# Side-chain edits to a nanobody against a nucleotidyl transferase domain protein

The target is a polymerase nucleotidyl transferase domain-containing protein from unclassified Elusimicrobiota.

Target sequence: MSKKEILKTKQIIQKLFLSKNLRLDNIVIYGSSIKKLQNPDSDIDIMVISKDLRNKDIFEKIQLTRGIHRELVRQIKKPIDILYYSDKEWNNNSSLIVNIAKNEGFSLLK

Starting nanobody, numbered sequentially rather than by an antibody scheme: QVQLQESGGGLVQAGGSLRLSCAASGNFSSLYILGWYRQAPGKEREFVAAIDLDGKTSYADSVKGRFTISRDNAKNTVYLQMNSLKPEDTAVYYCASLNRGYWGQGTQVTVSS

Computed backbone of the complex, before any changes:
Amino acid sequence: MSKKEILKTKQIIQKLFLSKNLRLDNIVIYGSSIKKLQNPDSDIDIMVISKDLRNKDIFEKIQLTRGIHRELVRQIKKPIDILYYSDKEWNNNSSLIVNIAKNEGFSLLK
Amino acid sequence: QVQLQESGGGLVQAGGSLRLSCAASGNFSSLYILGWYRQAPGKEREFVAAIDLDGKTSYADSVKGRFTISRDNAKNTVYLQMNSLKPEDTAVYYCASLNRGYWGQGTQVTVSS
Repeated sequence: MSKKEILKTKQIIQKLFLSKNLRLDNIVIYGSSIKKLQNPDSDIDIMVISKDLRNKDIFEKIQLTRGIHRELVRQIKKPIDILYYSDKEWNNNSSLIVNIAKNEGFSLLK
Repeated sequence: QVQLQESGGGLVQAGGSLRLSCAASGNFSSLYILGWYRQAPGKEREFVAAIDLDGKTSYADSVKGRFTISRDNAKNTVYLQMNSLKPEDTAVYYCASLNRGYWGQGTQVTVSS
């Protein structure tokens, strides 16, 4: 994942969260995106953290974040894997994938 | 690239049961959120159920208590167990990867009265 792709990814997510009136607490890139890209066709693995996702189930999160995945794919032109969690879910040890992102990930907002 | 292939659809009498399967090819471990949607003739596609990699589930109100979603990560497969079927459950059922935006081709379920 190039520096330009990272910046563009950050800008798109910031813009769309703002337009949806959703607070954006963190954006984390993880998985193969962190380990030097071995293949330009590799997926981009993204985790987005927002306190406005507290107490939301899978479907509610999908509805609140609708359109973001499509816009990322359209502009980055790479396969996008994106997950959404609340700040409470991020801070708890309740999910294996959150722990992977914490241990291996790189924050775009810090 | 990931491909999703549904199976298990068919004709069943009201009150009956049916189990749908969705086999995923490619990198299954990246399919963190898998789900089922359905579309009846003349209606918009609607959410049915979803399951994440940790086993957390979400169901539409219309199917709660009757349908169960599950996943077998060793077999790269997600299932939808449909019990107490009603004629209004008649639809094409689609498997989807919700974090990656991939869709299967659908399988027809028809519930006769």

All structures and binding effects described here are predicted by computation, and none has been measured experimentally.

## 1. Variant S30Y+D54T+N99E

S30Y+D54T+N99E, one edit in each CDR, is predicted to diminish binding greatly. In the starting design, binder D54 hydrogen-bonds to target S95 and the L96 backbone, while binder N99 hydrogen-bonds to target D81, pairs backbones with I82 and rests against L83. Binder S30 only grazes target D81.

The variant cannot be placed reliably on the target. A glutamate beside target D81 could cause charge repulsion, but any of the edits may contribute. The starting design remains the incumbent, the best design so far.

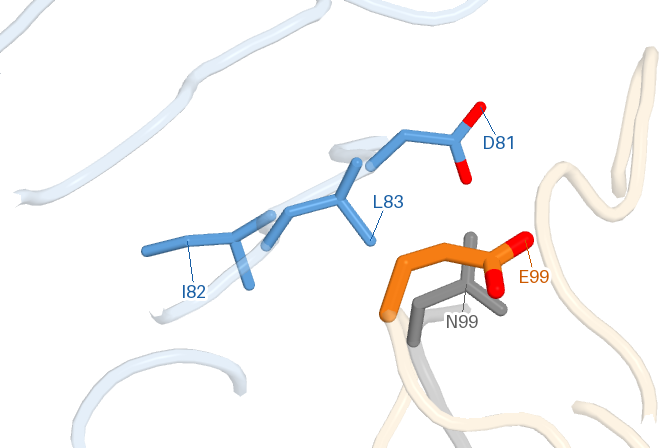
N99E beside target D81, I82 and L83, with the old side chain in gray, the new one in orange and target residues in blue. Here and below, any dashes link polar atoms that lie close in one sampled model; the discussion ignores those that don't recur across predictions.

## 2. Variant I33V

With I33V in CDR1, predicted affinity decreases sharply. The isoleucine packs against target L83, whereas valine only brushes target L83 and I58. Both side chains are branched and nonpolar, so the loss of a single carbon suggests that reach matters here. I33 is kept.

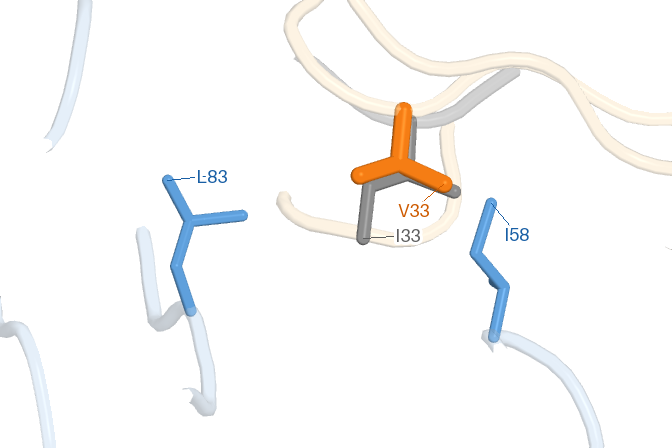
I33V near target I58 and L83.

## 3. Variant I51L+D52F+L98D

The modelled interaction gets much weaker with I51L+D52F+L98D, spanning CDR2 and CDR3. In the incumbent, binder D52 lies against target I58, which binder I51 scarcely reaches, and binder L98 covers target I62. No dependable arrangement emerges for the variant, and it is discarded. Burying a carboxylate against target I62 would plausibly be costly, although L98D is not tested alone.

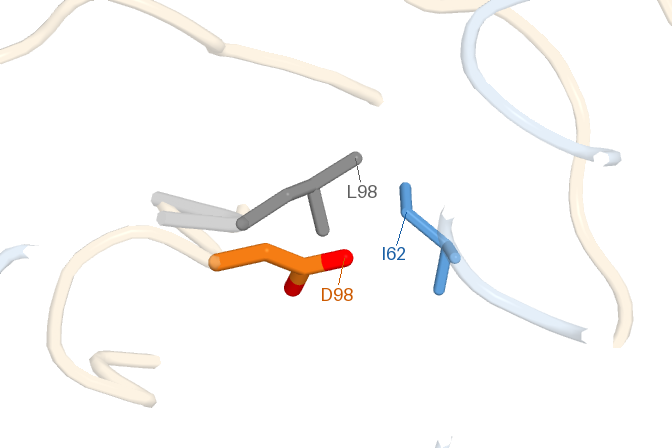
L98D beside target I62, with the variant superimposed on the incumbent's pose.

## 4. Variant S29R+L98V+R100Q

S29R+L98V+R100Q, in CDR1 and CDR3, is predicted to boost binding greatly. Binder V98 preserves the nonpolar contact with target I62, and framework F47 now packs there too, perhaps because valine leaves more room. Binder Q100 replaces the salt bridge to target D43 with a hydrogen bond, retaining contacts with target D81 and H69. Binder position 29 has no persistent partner before or after.

These modest changes do not fully explain so large a gain, and no single edit can be credited. All three are carried forward in the new incumbent.

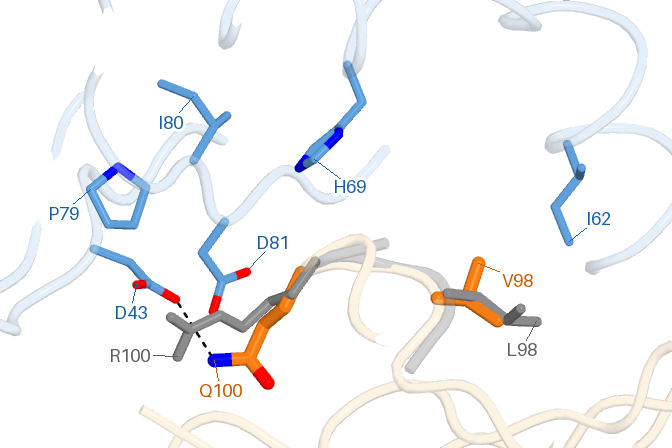
R100Q and L98V among target D43, I62, H69, P79, I80 and D81.

## 5. Variant A50S+I51L+G101L

Predicted affinity decreases steeply with A50S+I51L+G101L, which is set aside. Beforehand, A50 in CDR2 sits against target I58, its neighbour I51 skims the same residue, and G101 in CDR3 lightly touches target H69. The variant's placement is too uncertain to assign contacts. A hydroxyl facing a hydrophobic surface, or a bulky replacement for a flexible glycine, could be responsible. So could I51L, which variant 3 shares.

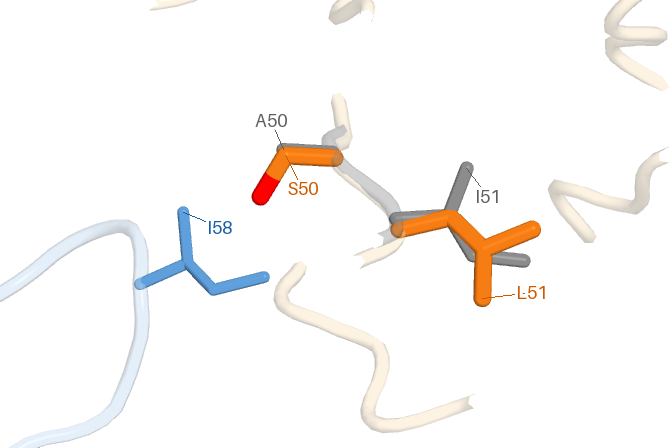
A50S and I51L near target I58, with the variant overlaid on the incumbent's pose.

## 6. Variant I33A

The CDR1 edit I33A is predicted to be very harmful. Alanine gives up the packing against target L83 and makes only a glancing contact with target I58. Elsewhere, binder F47 leaves target I62, and binder S58 and Q100 lose hydrogen bonds to the target's F59 backbone and D43, respectively. Together with I33V, this suggests that the full isoleucine helps seat the wider interface. The incumbent stands.

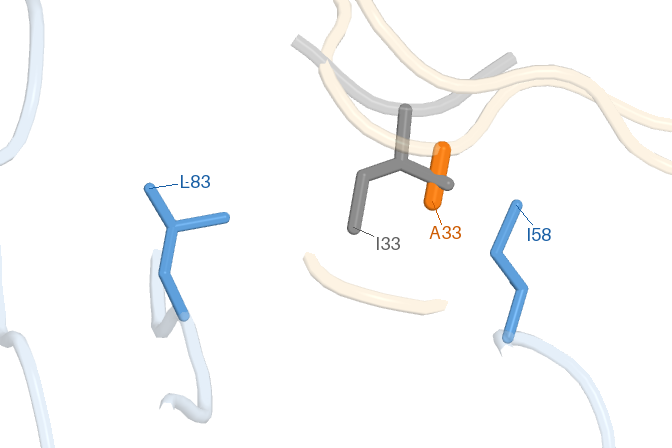
I33A alongside target I58 and L83.

## 7. Variant S58G

With S58G in CDR2, the modelled interaction gets stronger. The serine hydrogen-bonds to target D57 and the F59 backbone and packs against target I58, while glycine hardly touches any of them. New contacts appear in CDR1, however: binder F28 meets target I100, binder I33 meets target I58, and binder Y32 hydrogen-bonds to target S95. Removing the side chain may let the nanobody settle into a better overall fit. This variant becomes the incumbent.

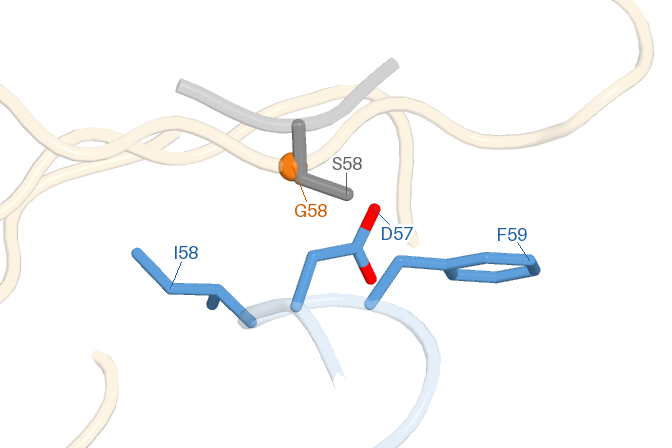
S58G opposite target D57, I58 and F59.

## 8. Variant K56R

K56R, also in CDR2, is predicted to be harmless but brings no clear benefit. The lysine's salt bridge with target E89 gives way to a hydrogen bond from arginine to the target S94 backbone, and binder D54 gains packing against target S95. These exchanges may roughly cancel. The incumbent keeps K56.

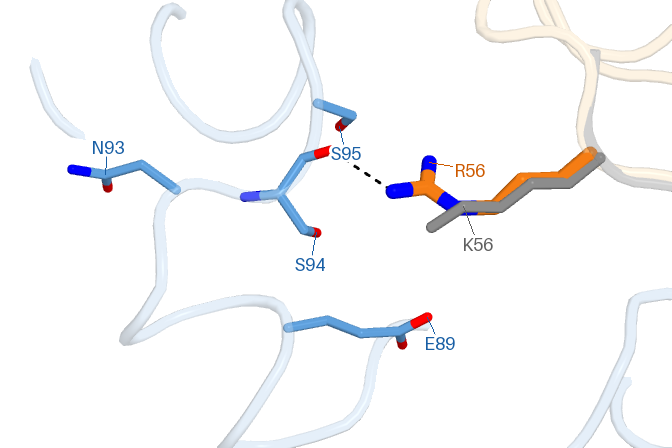
K56R with target E89, N93, S94 and S95.

## 9. Variant D52V

The CDR2 edit D52V is predicted to diminish binding and is not adopted. The aspartate now only grazes target I58, and valine finds no lasting contact despite being hydrophobic. Binder Y32 and Q100 gain hydrogen bonds to target Y85 and D81, respectively. Against this, binder F28 loses its packing with target I100, binder D54 its hydrogen bond to target S95, and binder K56 its salt bridge to target E89. D52 may therefore act indirectly, by organising its loop.

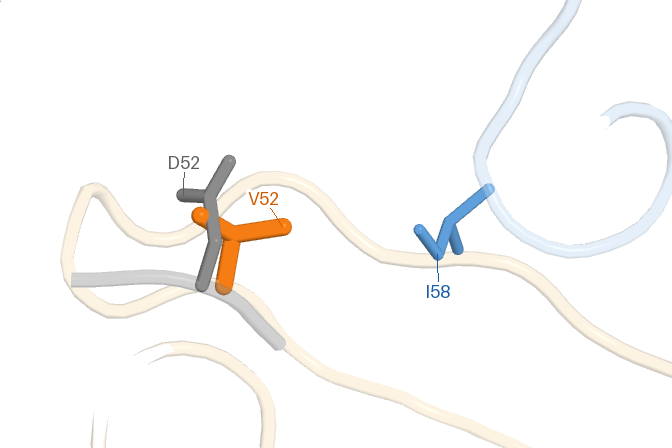
D52V shown with target I58.

## 10. Variant Y32R+T57E

Y32R+T57E, in CDR1 and CDR2, makes the modelled interaction far weaker. Binder R32 still lies against target L83 and I97 but lacks the tyrosine's hydrogen bond to target S95. Binder position 57 remains at the fringe of target D57 and I58. Packing also disappears between binder F28 and target I100, and from binder I33 and A50 to target I58.

A charge on a nonpolar patch and a glutamate near an aspartate are both plausible liabilities. Neither edit is kept.

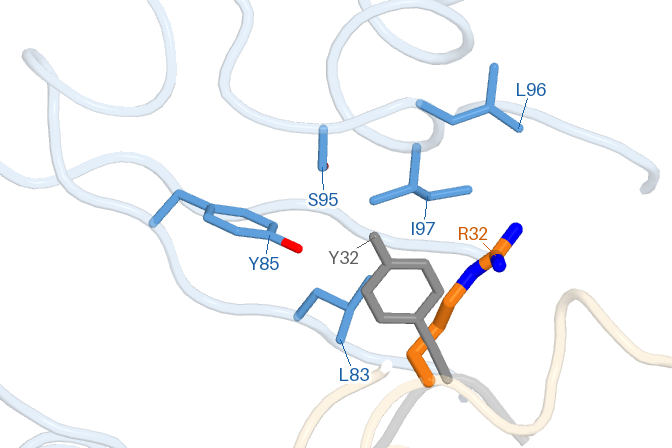
Y32R among target L83, Y85, S95, L96 and I97.

## 11. Variant Y32E+I33P+Q100I

A large decrease in predicted affinity follows Y32E+I33P+Q100I. In CDR1, E32 largely withdraws from target L83 and I97, and P33 holds target I58 but loses L83. In CDR3, I100 packs against target H69, I80 and D81 without the glutamine's hydrogen bonds, and binder N99 loses its bond to target D81.

Some contacts are gained, including those of binder D54 with target S95 and L96, but they apparently cannot offset the losses in both loops. The incumbent is unchanged.

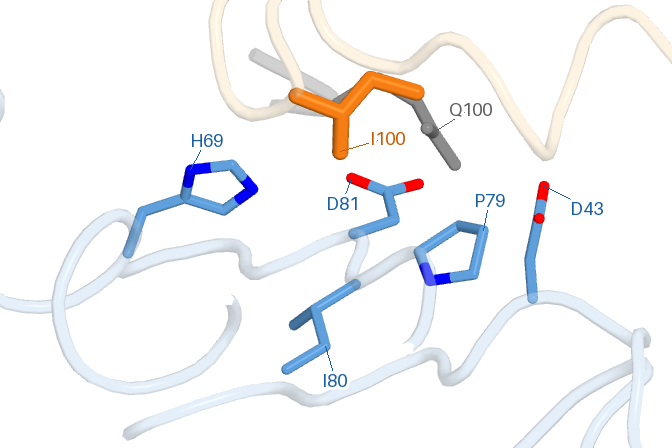
Q100I near target D43, H69, P79, I80 and D81.

## 12. Variant S30A

S30A in CDR1 leaves predicted affinity essentially unchanged. The serine's hydrogen bond to target D43 disappears, and alanine merely brushes target D81. Binder Q100 gains a hydrogen bond to target D81, while binder D54 loses one to target S95. The hydroxyl seems dispensable in this setting, but the edit offers no advantage and S30 stays.

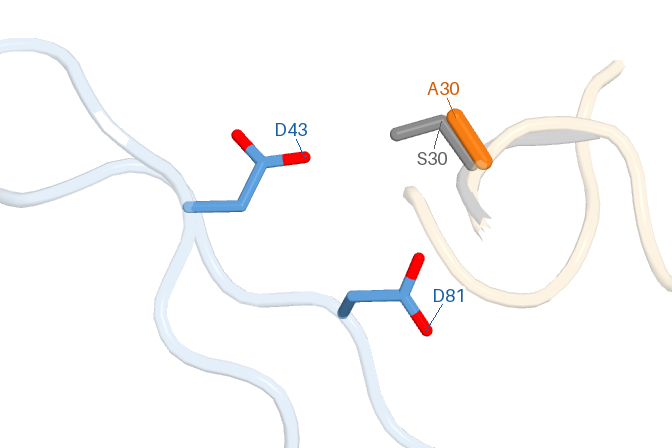
S30A beside target D43 and D81.

## 13. Variant D52N+T57S

The CDR2 pair D52N+T57S is predicted to be harmful. Binder N52 packs against target I58 more fully than the aspartate does, and binder S57 stays as peripheral as the threonine. However, binder A50 loses target I58, and the salt bridge from binder K56 to target E89 breaks. D52V loses that bridge too, consistent with a supporting role for the aspartate, although T57S may contribute here. Both edits are dropped.

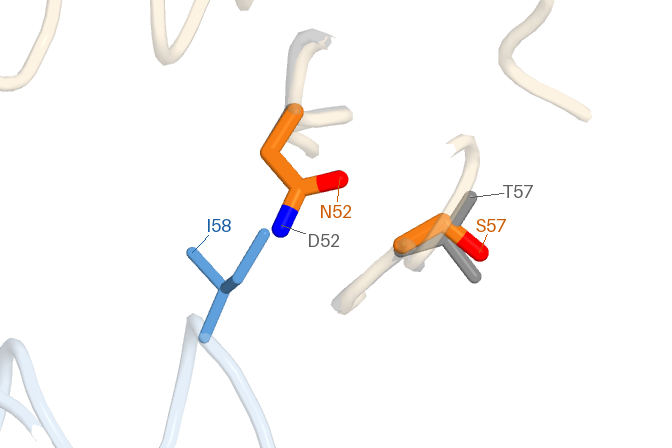
T57S and D52N around target I58.

## 14. Variant L53Y+Q100R

Predicted affinity increases with L53Y+Q100R. In CDR2, Y53 reaches target L96, whereas the leucine has no stable partner. In CDR3, the restored R100 forms salt bridges with both target D43 and D81 and keeps the backbone hydrogen bond to target H69. Binder S30 and Y32 gain hydrogen bonds to target D81 and the I97 backbone, respectively, and binder D54 packs against target S95.

An aromatic ring against leucine and a cation between carboxylates both make chemical sense, but their contributions are not separated. Both edits enter the new incumbent.

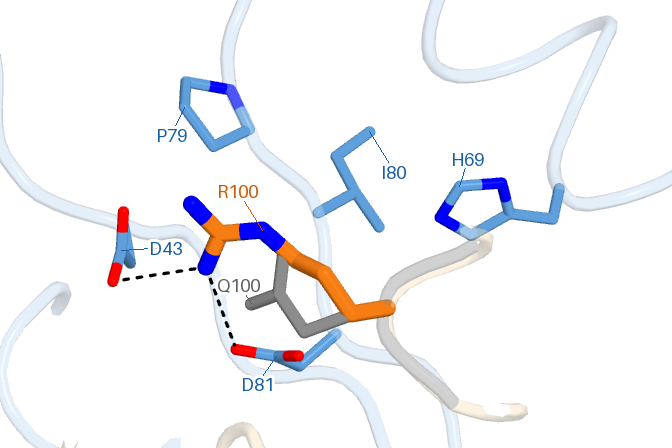
Q100R with target D43, H69, P79, I80 and D81.

## 15. Variant A50T

The modelled interaction gets weaker with A50T in CDR2. Alanine and threonine both pack against target I58, while binder R100 loses its packing against target D81. The local contacts do not explain the result, though a larger, more polar side chain may fit this hydrophobic spot less well. A50 is retained.

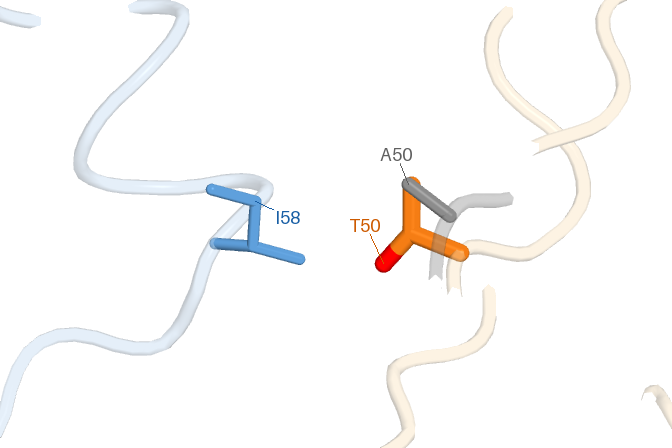
A50T next to target I58.

## 16. Variant Y32M+N99F+R100M

Y32M+N99F+R100M, in CDR1 and CDR3, is predicted to diminish binding. Binder M32 keeps the packing against target L83 and I97 but loses the hydrogen bond to the I97 backbone. Binder F99 trades hydrogen bonds with target D81 and I82 for packing against target K61, I62, I82 and Y84. Binder M100 touches target D81 and L83 but cannot form salt bridges. Added nonpolar contact apparently fails to repay the lost polar interactions, and the incumbent holds.

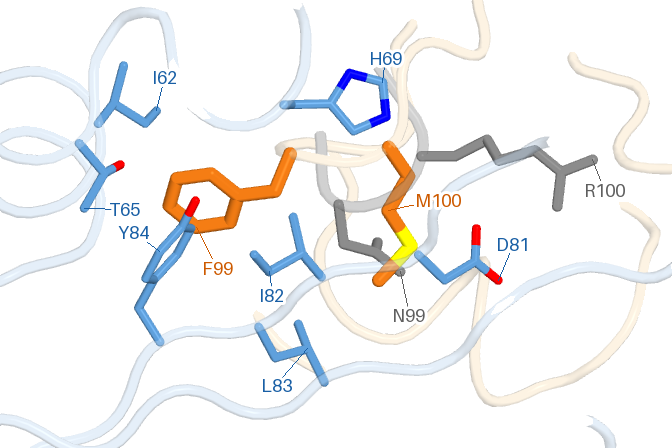
N99F and R100M among target I62, T65, H69, D81, I82, L83 and Y84.

## The final design and what the predictions favor

The best design overall is variant 14, whose predicted affinity is far higher than that of the start. It carries S29R+L53Y+S58G+L98V, with position 100 back at arginine.

Final sequence: QVQLQESGGGLVQAGGSLRLSCAASGNFRSLYILGWYRQAPGKEREFVAAIDYDGKTGYADSVKGRFTISRDNAKNTVYLQMNSLKPEDTAVYYCASVNRGYWGQGTQVTVSS

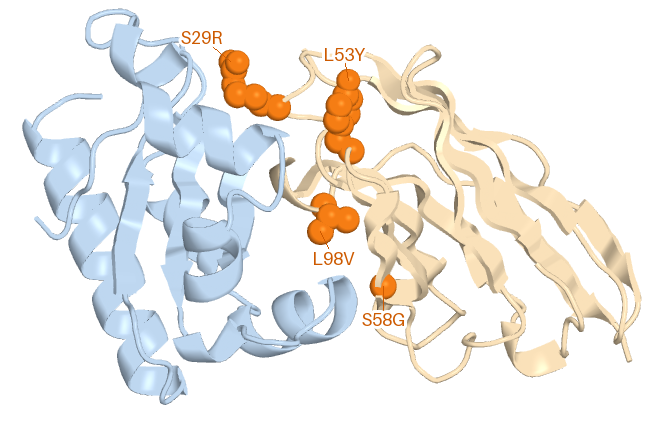
The final complex, with the target in pale blue, the binder in pale orange and side chains that differ from the start as orange spheres.

The predictions favor closely fitted nonpolar side chains over target I58, F59 and I62, supplied by binder I33, F47, A50 and V98. The clearest case is I33, which also reaches target L83 and tolerates neither shorter replacement. Single edits likewise favor alanine over threonine at binder position 50 and glycine over serine at 58. Binder aromatics F28, Y32 and Y53 cover target L83, L96, I97 and I100, although none is tested alone.

Near the target's acidic residues, the models favor hydrogen-bond donors and positive charge. Binder N99 bonds to target D81 and the I82 backbone, and binder R100 bridges target D43 and D81, though glutamine there also appears in an improved variant. In the final complex, binder R29 forms a salt bridge with target D45 and packs against target Y30, G31 and I97.

The predictions argue against shortening binder I33 or replacing binder D52, despite its slight direct contact. More tentatively, since the evidence comes from combined edits, they disfavor charges at binder positions 32 and 98, an acid at 99, and hydrophobic replacements for the polar side chains at 99 and 100.